The target is the Mg chelatase-related protein C-terminal domain-containing protein from Aliarcobacter.

Target sequence: MVSNIKKYCLLDSETSDILEKARVNYSLSFRSINKILKVARTIADINENEFITKGDLLKSLNFRKR

Starting binder sequence: SDDEWEVDFDEDGDIRFKAPKGYSEETQNKIHDLFELMAFVPGSGKSKEEKRELIKEYAKKLIELVKNRDPKAVRKLLREFISKFQ

The predicted pose of the binder on its target:
């Protein structure tokens, strides 16, 4: 089965821009980006969001900074 | 459904878990994603061992809640876990 990972990567343009800025600013590897998105998807589920929102992504990124 | 999950940590601090037989791949992946979130939360103010013990404790509770199809309780428990590190 084609993985559901591609659905995790479907972000609106604002949220995608935030992730790209974070990637550049923190020099994030592909592996780190995938982990941040996976965790953001789990946070979106906790918040009952069908799609990863800006807030879900920012929460995941905030966990990663430490 | 009476089987026990194994949850542990390797020397690098990465979570390792093993699902008992009888769980669907979907259920296993859901539980794994919750464990990954707990491991991802920074351990601010707690030792590595304290965080590991909290993860093991909450993992047992989360497994039961997922088995009982209680997503509200899962969300509440995860919020509680996260609050321990703020």
């Amino acid at each position: 089965m084609v993985s559901n990972i591609k659905k995790y990567c479907l972000l609106d343009s604002e949220t995608s821009d935030i992730l790209e800025k974070a990637r550049v600013n923190y020099s994030l590897s592909f592996r780190s980006i995938n982990k941040i998105l996976k965790v953001a998807r789990t946070i979106a589920d906790i918040n009952e969001n069908e799609f990863i929102t800006k807030g879900d992504l920012l929460k995941s990124l905030n966990f990663r900074k430490r | 459904s009476d089987d026990e999950w194994e949850v542990d940590f390797d020397e690098d601090g990465d979570i390792r878990f093993k699902a008992p037989k009888g769980y669907s791949e979907e259920t296993q992946n859901k539980i794994h994603d919750l464990f990954e979130l707990m491991a991802f939360v920074p351990g601010s103010g707690k030792s590595k061992e304290e965080k590991r013990e909290l993860i093991k404790e909450y993992a047992k509770k989360l497994i039961e809640l997922v088995k009982n199809r209680d997503p509200k309780a899962v969300r509440k428990l995860l919020r509680e876990f996260i609050s321990k590190f703020q």

All structures and binding outcomes described here came from computation, and none was measured.

The first mutant carried R79K, in helix 3 of the binder, where the arginine only grazed target N47. With R79K present, the binder's hold on the target was predicted to stay about the same. The lysine rested against target I46. Both side chains are long and positively charged, which probably made them interchangeable. The starting design remained the current lead.

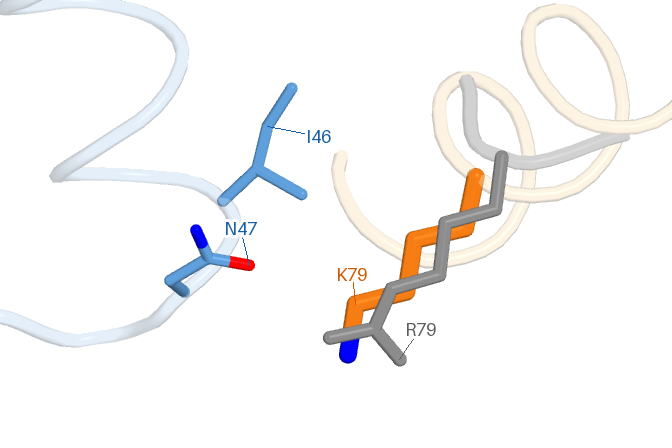
R79K near target I46 and N47, with the old side chain in gray, the new one in orange and the target's residues in blue. The close-ups each come from a single predicted structure, whose polar contacts are dashed; a bond that most other predictions lack is treated as absent in the text.

F40M changed a helix 1 phenylalanine that nestled among target K35, I36, V39, F63 and R64. Carrying F40M, the binder was severely impaired in predicted binding relative to the current lead, and it could not be placed reliably on the target. Methionine is also hydrophobic, so this site may need the breadth and rigidity of a ring as well as a nonpolar surface.

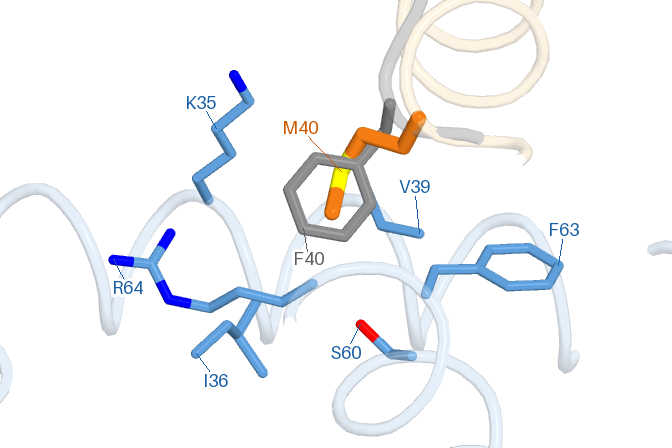
F40M among target K35, I36, V39, S60, F63 and R64.

D33N removed the charge from a helix 1 aspartate that lightly brushed target K38 and T42. The mutant was classed as roughly neutral for predicted affinity and was not kept. The asparagine lay against T42, and the charge at this position seemed to contribute little in this design.

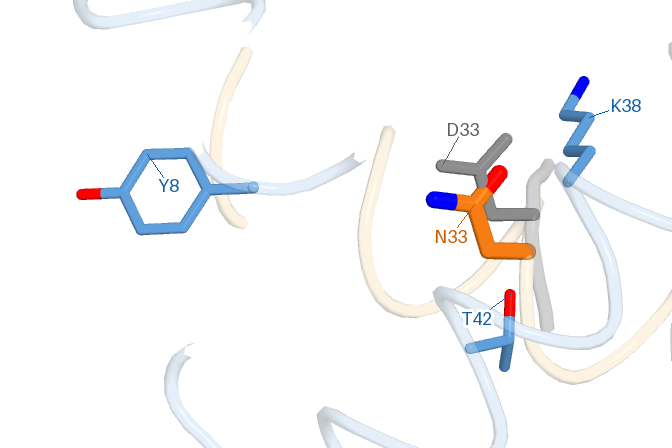
D33N with target Y8, K38 and T42.

S44Q/R75E altered a loop serine with no lasting target contact and a helix 3 arginine that lay against target I46 and E48, forming a salt bridge with the latter. The computed consequence for complex formation was a large loss, and no dependable bound structure emerged. A glutamate facing E48 would replace attraction with repulsion, although this mutant could not separate that effect from the loop change.

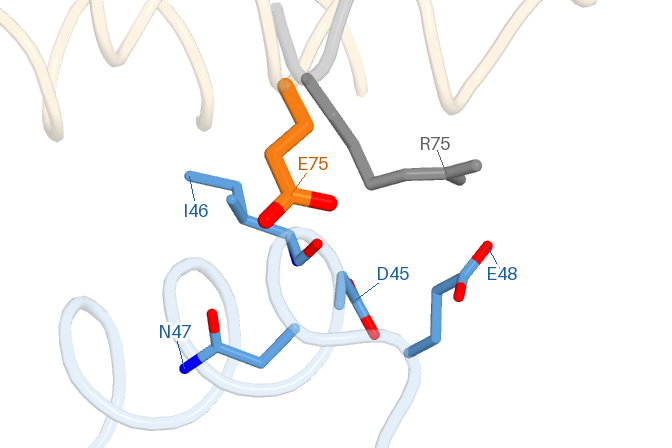
R75E laid onto the earlier design's pose, with target D45, I46, N47 and E48.

L37W/L78Q replaced two binder leucines: L37 in helix 1, which touched target T42 and I43, and L78 in helix 3, which touched target I46. The paired substitutions sharply reduced predicted affinity and left the binding mode uncertain. Tryptophan may have been too bulky, glutamine may have been too polar beside an isoleucine, or both.

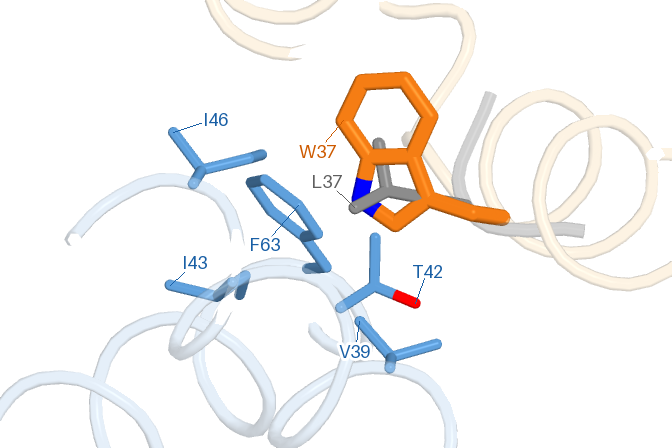
L37W with target V39, T42, I43, I46 and F63.

R75L placed a shorter, uncharged side chain at the binder position that met target I46 and paired with E48. With this leucine present, the binder's hold was expected to loosen greatly. No trustworthy arrangement of the complex was found. Leucine would not repel E48, so losing the arginine's charge and reach was apparently harmful in itself, an explanation that also fitted S44Q/R75E.

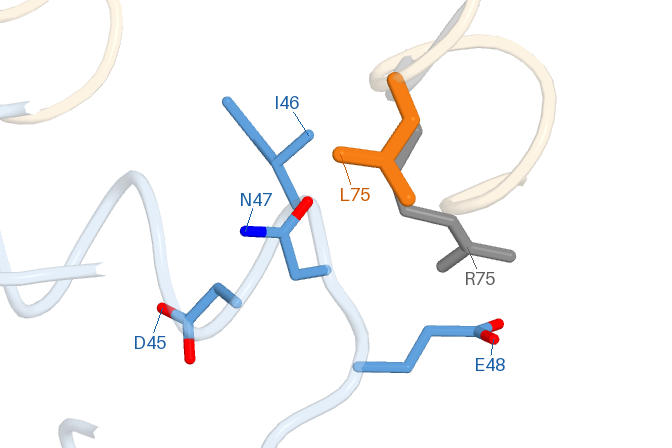
R75L laid onto the earlier design's pose, beside target D45, I46, N47 and E48.

E36F replaced a helix 1 glutamate that made only glancing contact with target K35 and K38. Carrying E36F, the binder improved on the current lead in modelled binding. The ring packed against K35, K38 and V39, and binder L37 also gained contact with V39. A lysine has a hydrocarbon stalk beneath its charged tip, and these stalks, together with the valine, probably offered a nonpolar surface that the glutamate had left unused. The E36F mutant became the current lead.

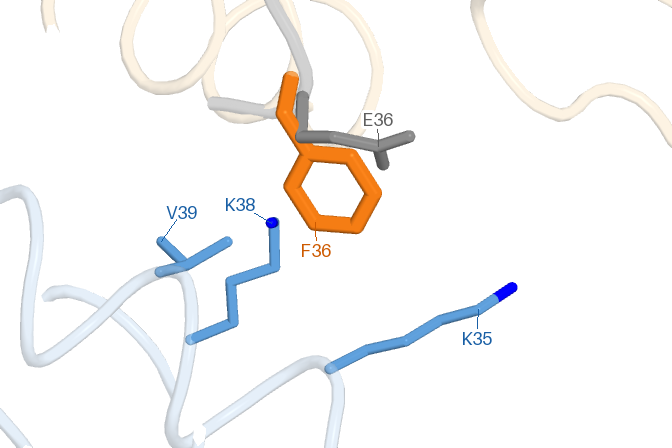
E36F with target K35, K38 and V39.

On that background, D14F/I82A changed a strand 2 aspartate that had no consistent partner on the target and a helix 3 isoleucine that touched target F63. This mutant was classed as strongly affinity-reducing in the prediction, with no reliable bound structure. Alanine could have left a gap beside F63, but either substitution might have been responsible.

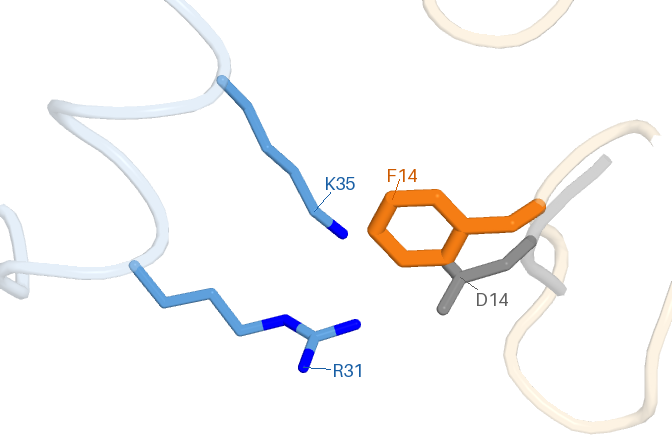
D14F laid onto the earlier design's pose, with target R31 and K35.

D14F was then made alone, replacing the same aspartate while leaving binder I82 intact. Its predicted consequence for complex formation was a large loss, and the binder's placement was unresolved. D14F was therefore damaging by itself, and the effect of I82A remained unknown. The aspartate's lack of steady contacts left the result unexplained, though its charge may have suited the nearby target R31 and K35.

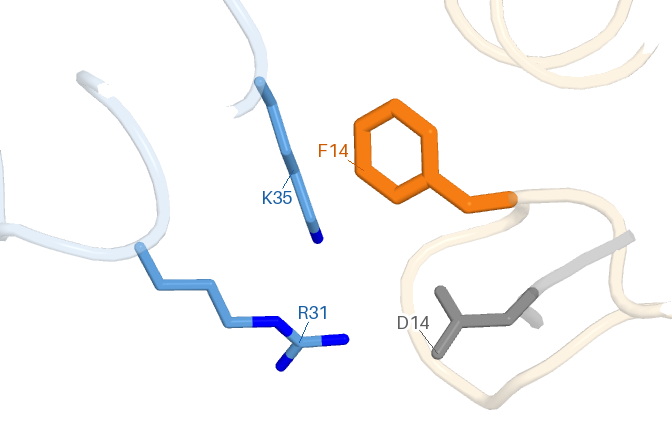
D14F near target R31 and K35.

I82M/F85Y changed two helix 3 residues, of which I82 touched target F63 and F85 had no persistent contact. Together the substitutions enhanced predicted affinity, and the binder shifted on the target. M82 reached both I46 and F63, while Y85 just brushed target R66. Binder S44 gained hydrogen bonds to the backbone of R66, and binder R75 gained packing against target E48. In exchange, binder L34 lost contact with I46, and binder P42 with F63. The flexible methionine may have helped the surfaces settle together, but neither substitution was tested alone. Both joined E36F in the current lead.

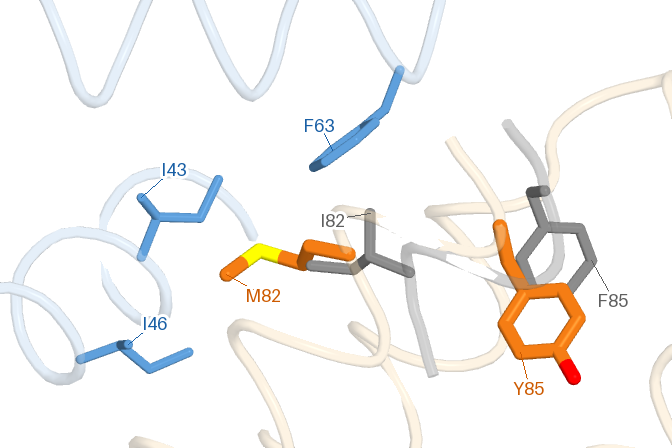
I82M/F85Y with target I43, I46 and F63, the old binder laid onto the new pose.

D33N/F40D altered two helix 1 positions. D33 by now formed a salt bridge with target K38, and F40 still sat among target K35, I36, V39, F63 and R64. With both changes present, the hold on the target was predicted to weaken drastically, and no credible complex was obtained. Burying a carboxylate against nonpolar side chains seemed the likelier cause. However, the earlier tolerance of D33N might not have carried over now that there was a salt bridge to lose.

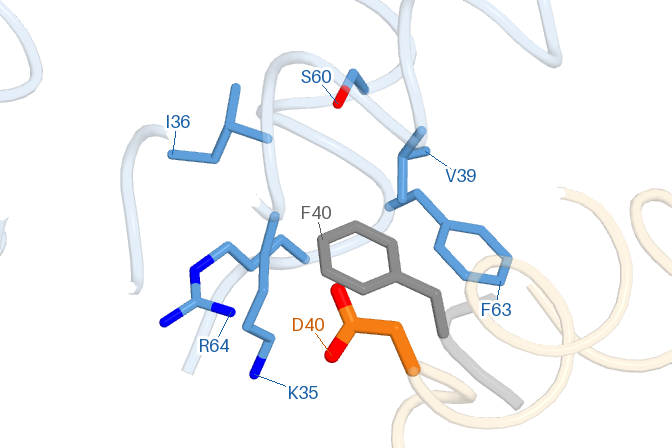
F40D among target K35, I36, V39, S60, F63 and R64.

N29I/R79E replaced a helix 1 asparagine with no regular target contact and the helix 3 arginine that now lay against target I46 and hydrogen-bonded to its backbone. Carrying the pair, the binder was greatly impaired in computed binding compared with the current lead. Neither new residue engaged the target steadily. Binder S44 lost its hydrogen bonds to target R66 and binder M82 left I46, although binder P42 gained contact with R66. Glutamate cannot donate a hydrogen bond to a backbone carbonyl as arginine can, which may have unsettled this edge of the interface. A contribution from N29I could not be excluded.

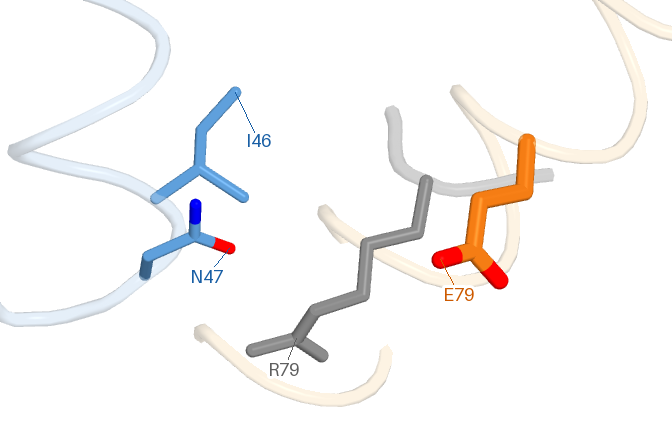
R79E with target I46 and N47.

V41A shortened a helix 1 valine that leaned on target F63. The prediction classed this mutant as strongly affinity-reducing. The alanine still touched F63, and binder L37 and P42 gained contact with it, but the hydrogen bonds from binder S44 and Q86 to target R66 disappeared. The valine's bulk may have held the binder in the position that those bonds required.

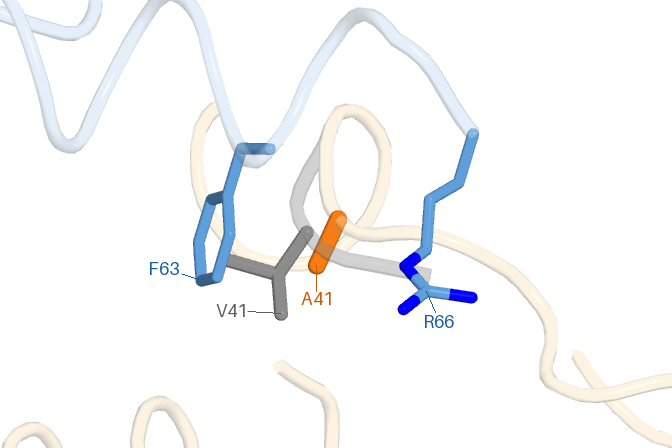
V41A with target F63 and R66.

F40H put a different ring at the binder position surrounded by target K35, I36, V39, F63 and R64. The modelled consequence was a large loss in complex formation, with no well-defined bound arrangement. Histidine is smaller and more polar than phenylalanine. Taken with the methionine and aspartate mutants, this suggested that the site needed a ring that was both large and nonpolar.

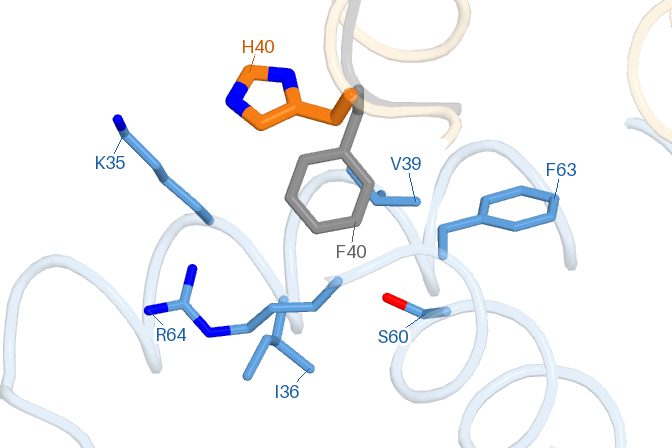
F40H among target K35, I36, V39, S60, F63 and R64.

V41N introduced an amide where the binder's valine met target F63. The substitution greatly reduced predicted affinity, and the complex was too uncertain to assign contacts. Since alanine had also fared poorly, this position probably required enough hydrophobic bulk against the target's ring.

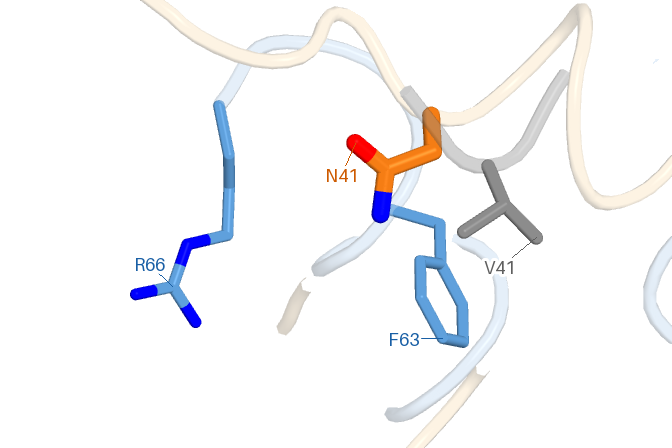
V41N with target F63 and R66.

M82K changed the helix 3 methionine that spanned target I46 and F63. With lysine present, the binder's hold was expected to loosen severely, and no convincing placement was found. Lysine is similarly long and flexible, but its charged end would probably be costly to remove from water between two hydrophobic residues.

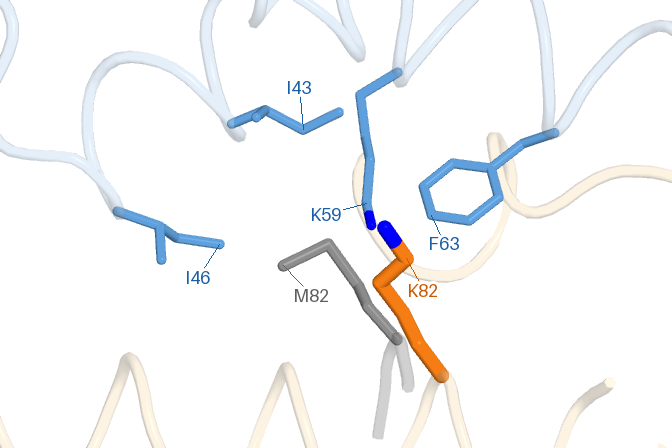
M82K laid onto the earlier design's pose, with target I43, I46, K59 and F63.

I15V trimmed one carbon from a strand 2 isoleucine that made no sustained contact with the target. Carrying I15V, the binder was improved in predicted binding relative to the current lead. The valine made no sustained contact either, so the contacts did not explain the gain, though a small adjustment within the binder's own fold was possible. I15V was added to the current lead.

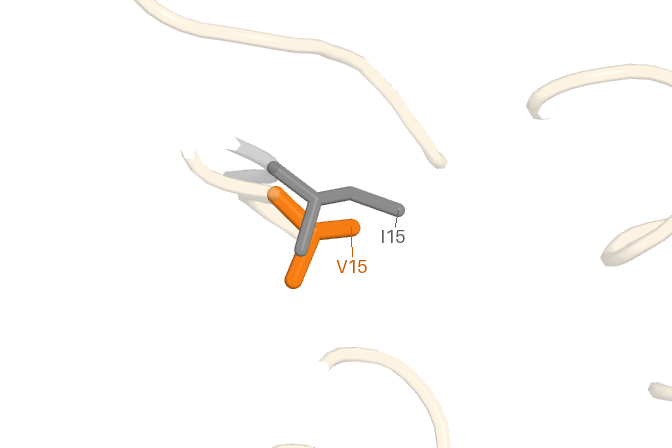
I15V, with no target residue close enough to be drawn.

F36Y added a hydroxyl to the helix 1 ring that covered target K35, K38 and V39. The mutant was classed as affinity-reducing in the prediction and was set aside. The tyrosine kept K38 and V39 but lost K35. Binder F40 also lost K35, and the salt bridge from binder D33 to K38 broke, while binder P42 gained contact with target F63. Accommodating the hydroxyl may have displaced the two lysines.

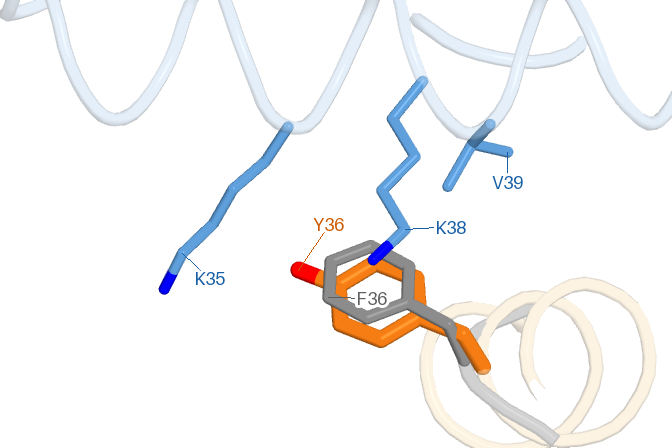
F36Y with target K35, K38 and V39.

R79K was made again, now in a binder whose arginine touched target I46 and hydrogen-bonded to its backbone. The substitution made essentially no difference to predicted complex formation. The lysine kept the packing without the hydrogen bond, and binder D12 gained contact with target R31. That hydrogen bond thus appeared dispensable, and a long, positive side chain better explained the results across this position. The current lead kept its arginine.

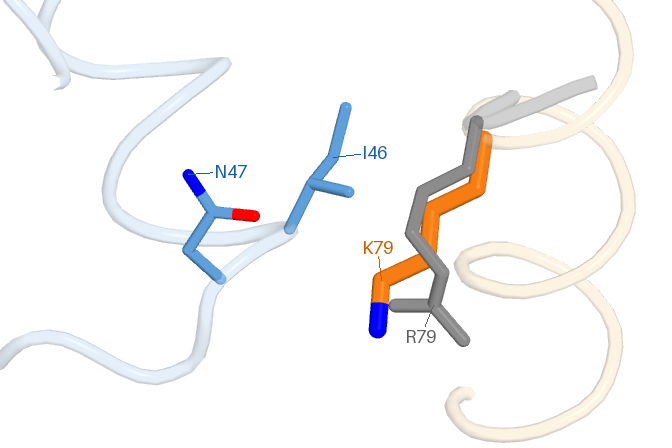
R79K with target I46 and N47.

The best design overall was I15V/E36F/I82M/F85Y, which was predicted to bind far better than the starting design and had a confidently modelled interface.

Final binder sequence: SDDEWEVDFDEDGDVRFKAPKGYSEETQNKIHDLFFLMAFVPGSGKSKEEKRELIKEYAKKLIELVKNRDPKAVRKLLREFMSKYQ

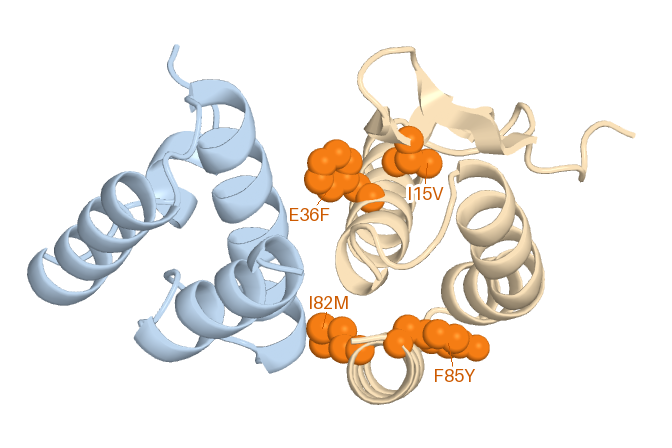
The whole final complex, with the target in pale blue, the binder in pale orange and the side chains that differ from the start as orange spheres.

The predictions favored a binder that covered the target's nonpolar surface with helices 1 and 3. On helix 1, they preferred phenylalanine at position 40, against target I36, V39, F63 and their neighbours, and phenylalanine at 36, across target K35, K38 and V39. Valine at 41 supplied bulk against F63. On helix 3, methionine at 82 bridged target I46 and F63, though its benefit was seen only together with F85Y. Binder L37 and L78 met target T42 and I46 respectively and were tested only as a pair. Away from the contacts, valine was preferred to isoleucine at 15.

Around this centre, the predictions favored complementary charges: arginine at 75 for target E48, and arginine or lysine at 79 beside target I46. In the final model, binder D12, D14 and D33 formed salt bridges with target R31, K35 and K38 respectively, which offered a possible reason for the cost of D14F. Binder V41, S44 and Q86 hydrogen-bonded to target R66. The changes to avoid, by these predictions, were polar or charged side chains in the hydrophobic centre, smaller residues at 40 and 41, a hydroxyl on the ring at 36, loss of the charged residues at 14 and 75, and probably a negative charge at 79.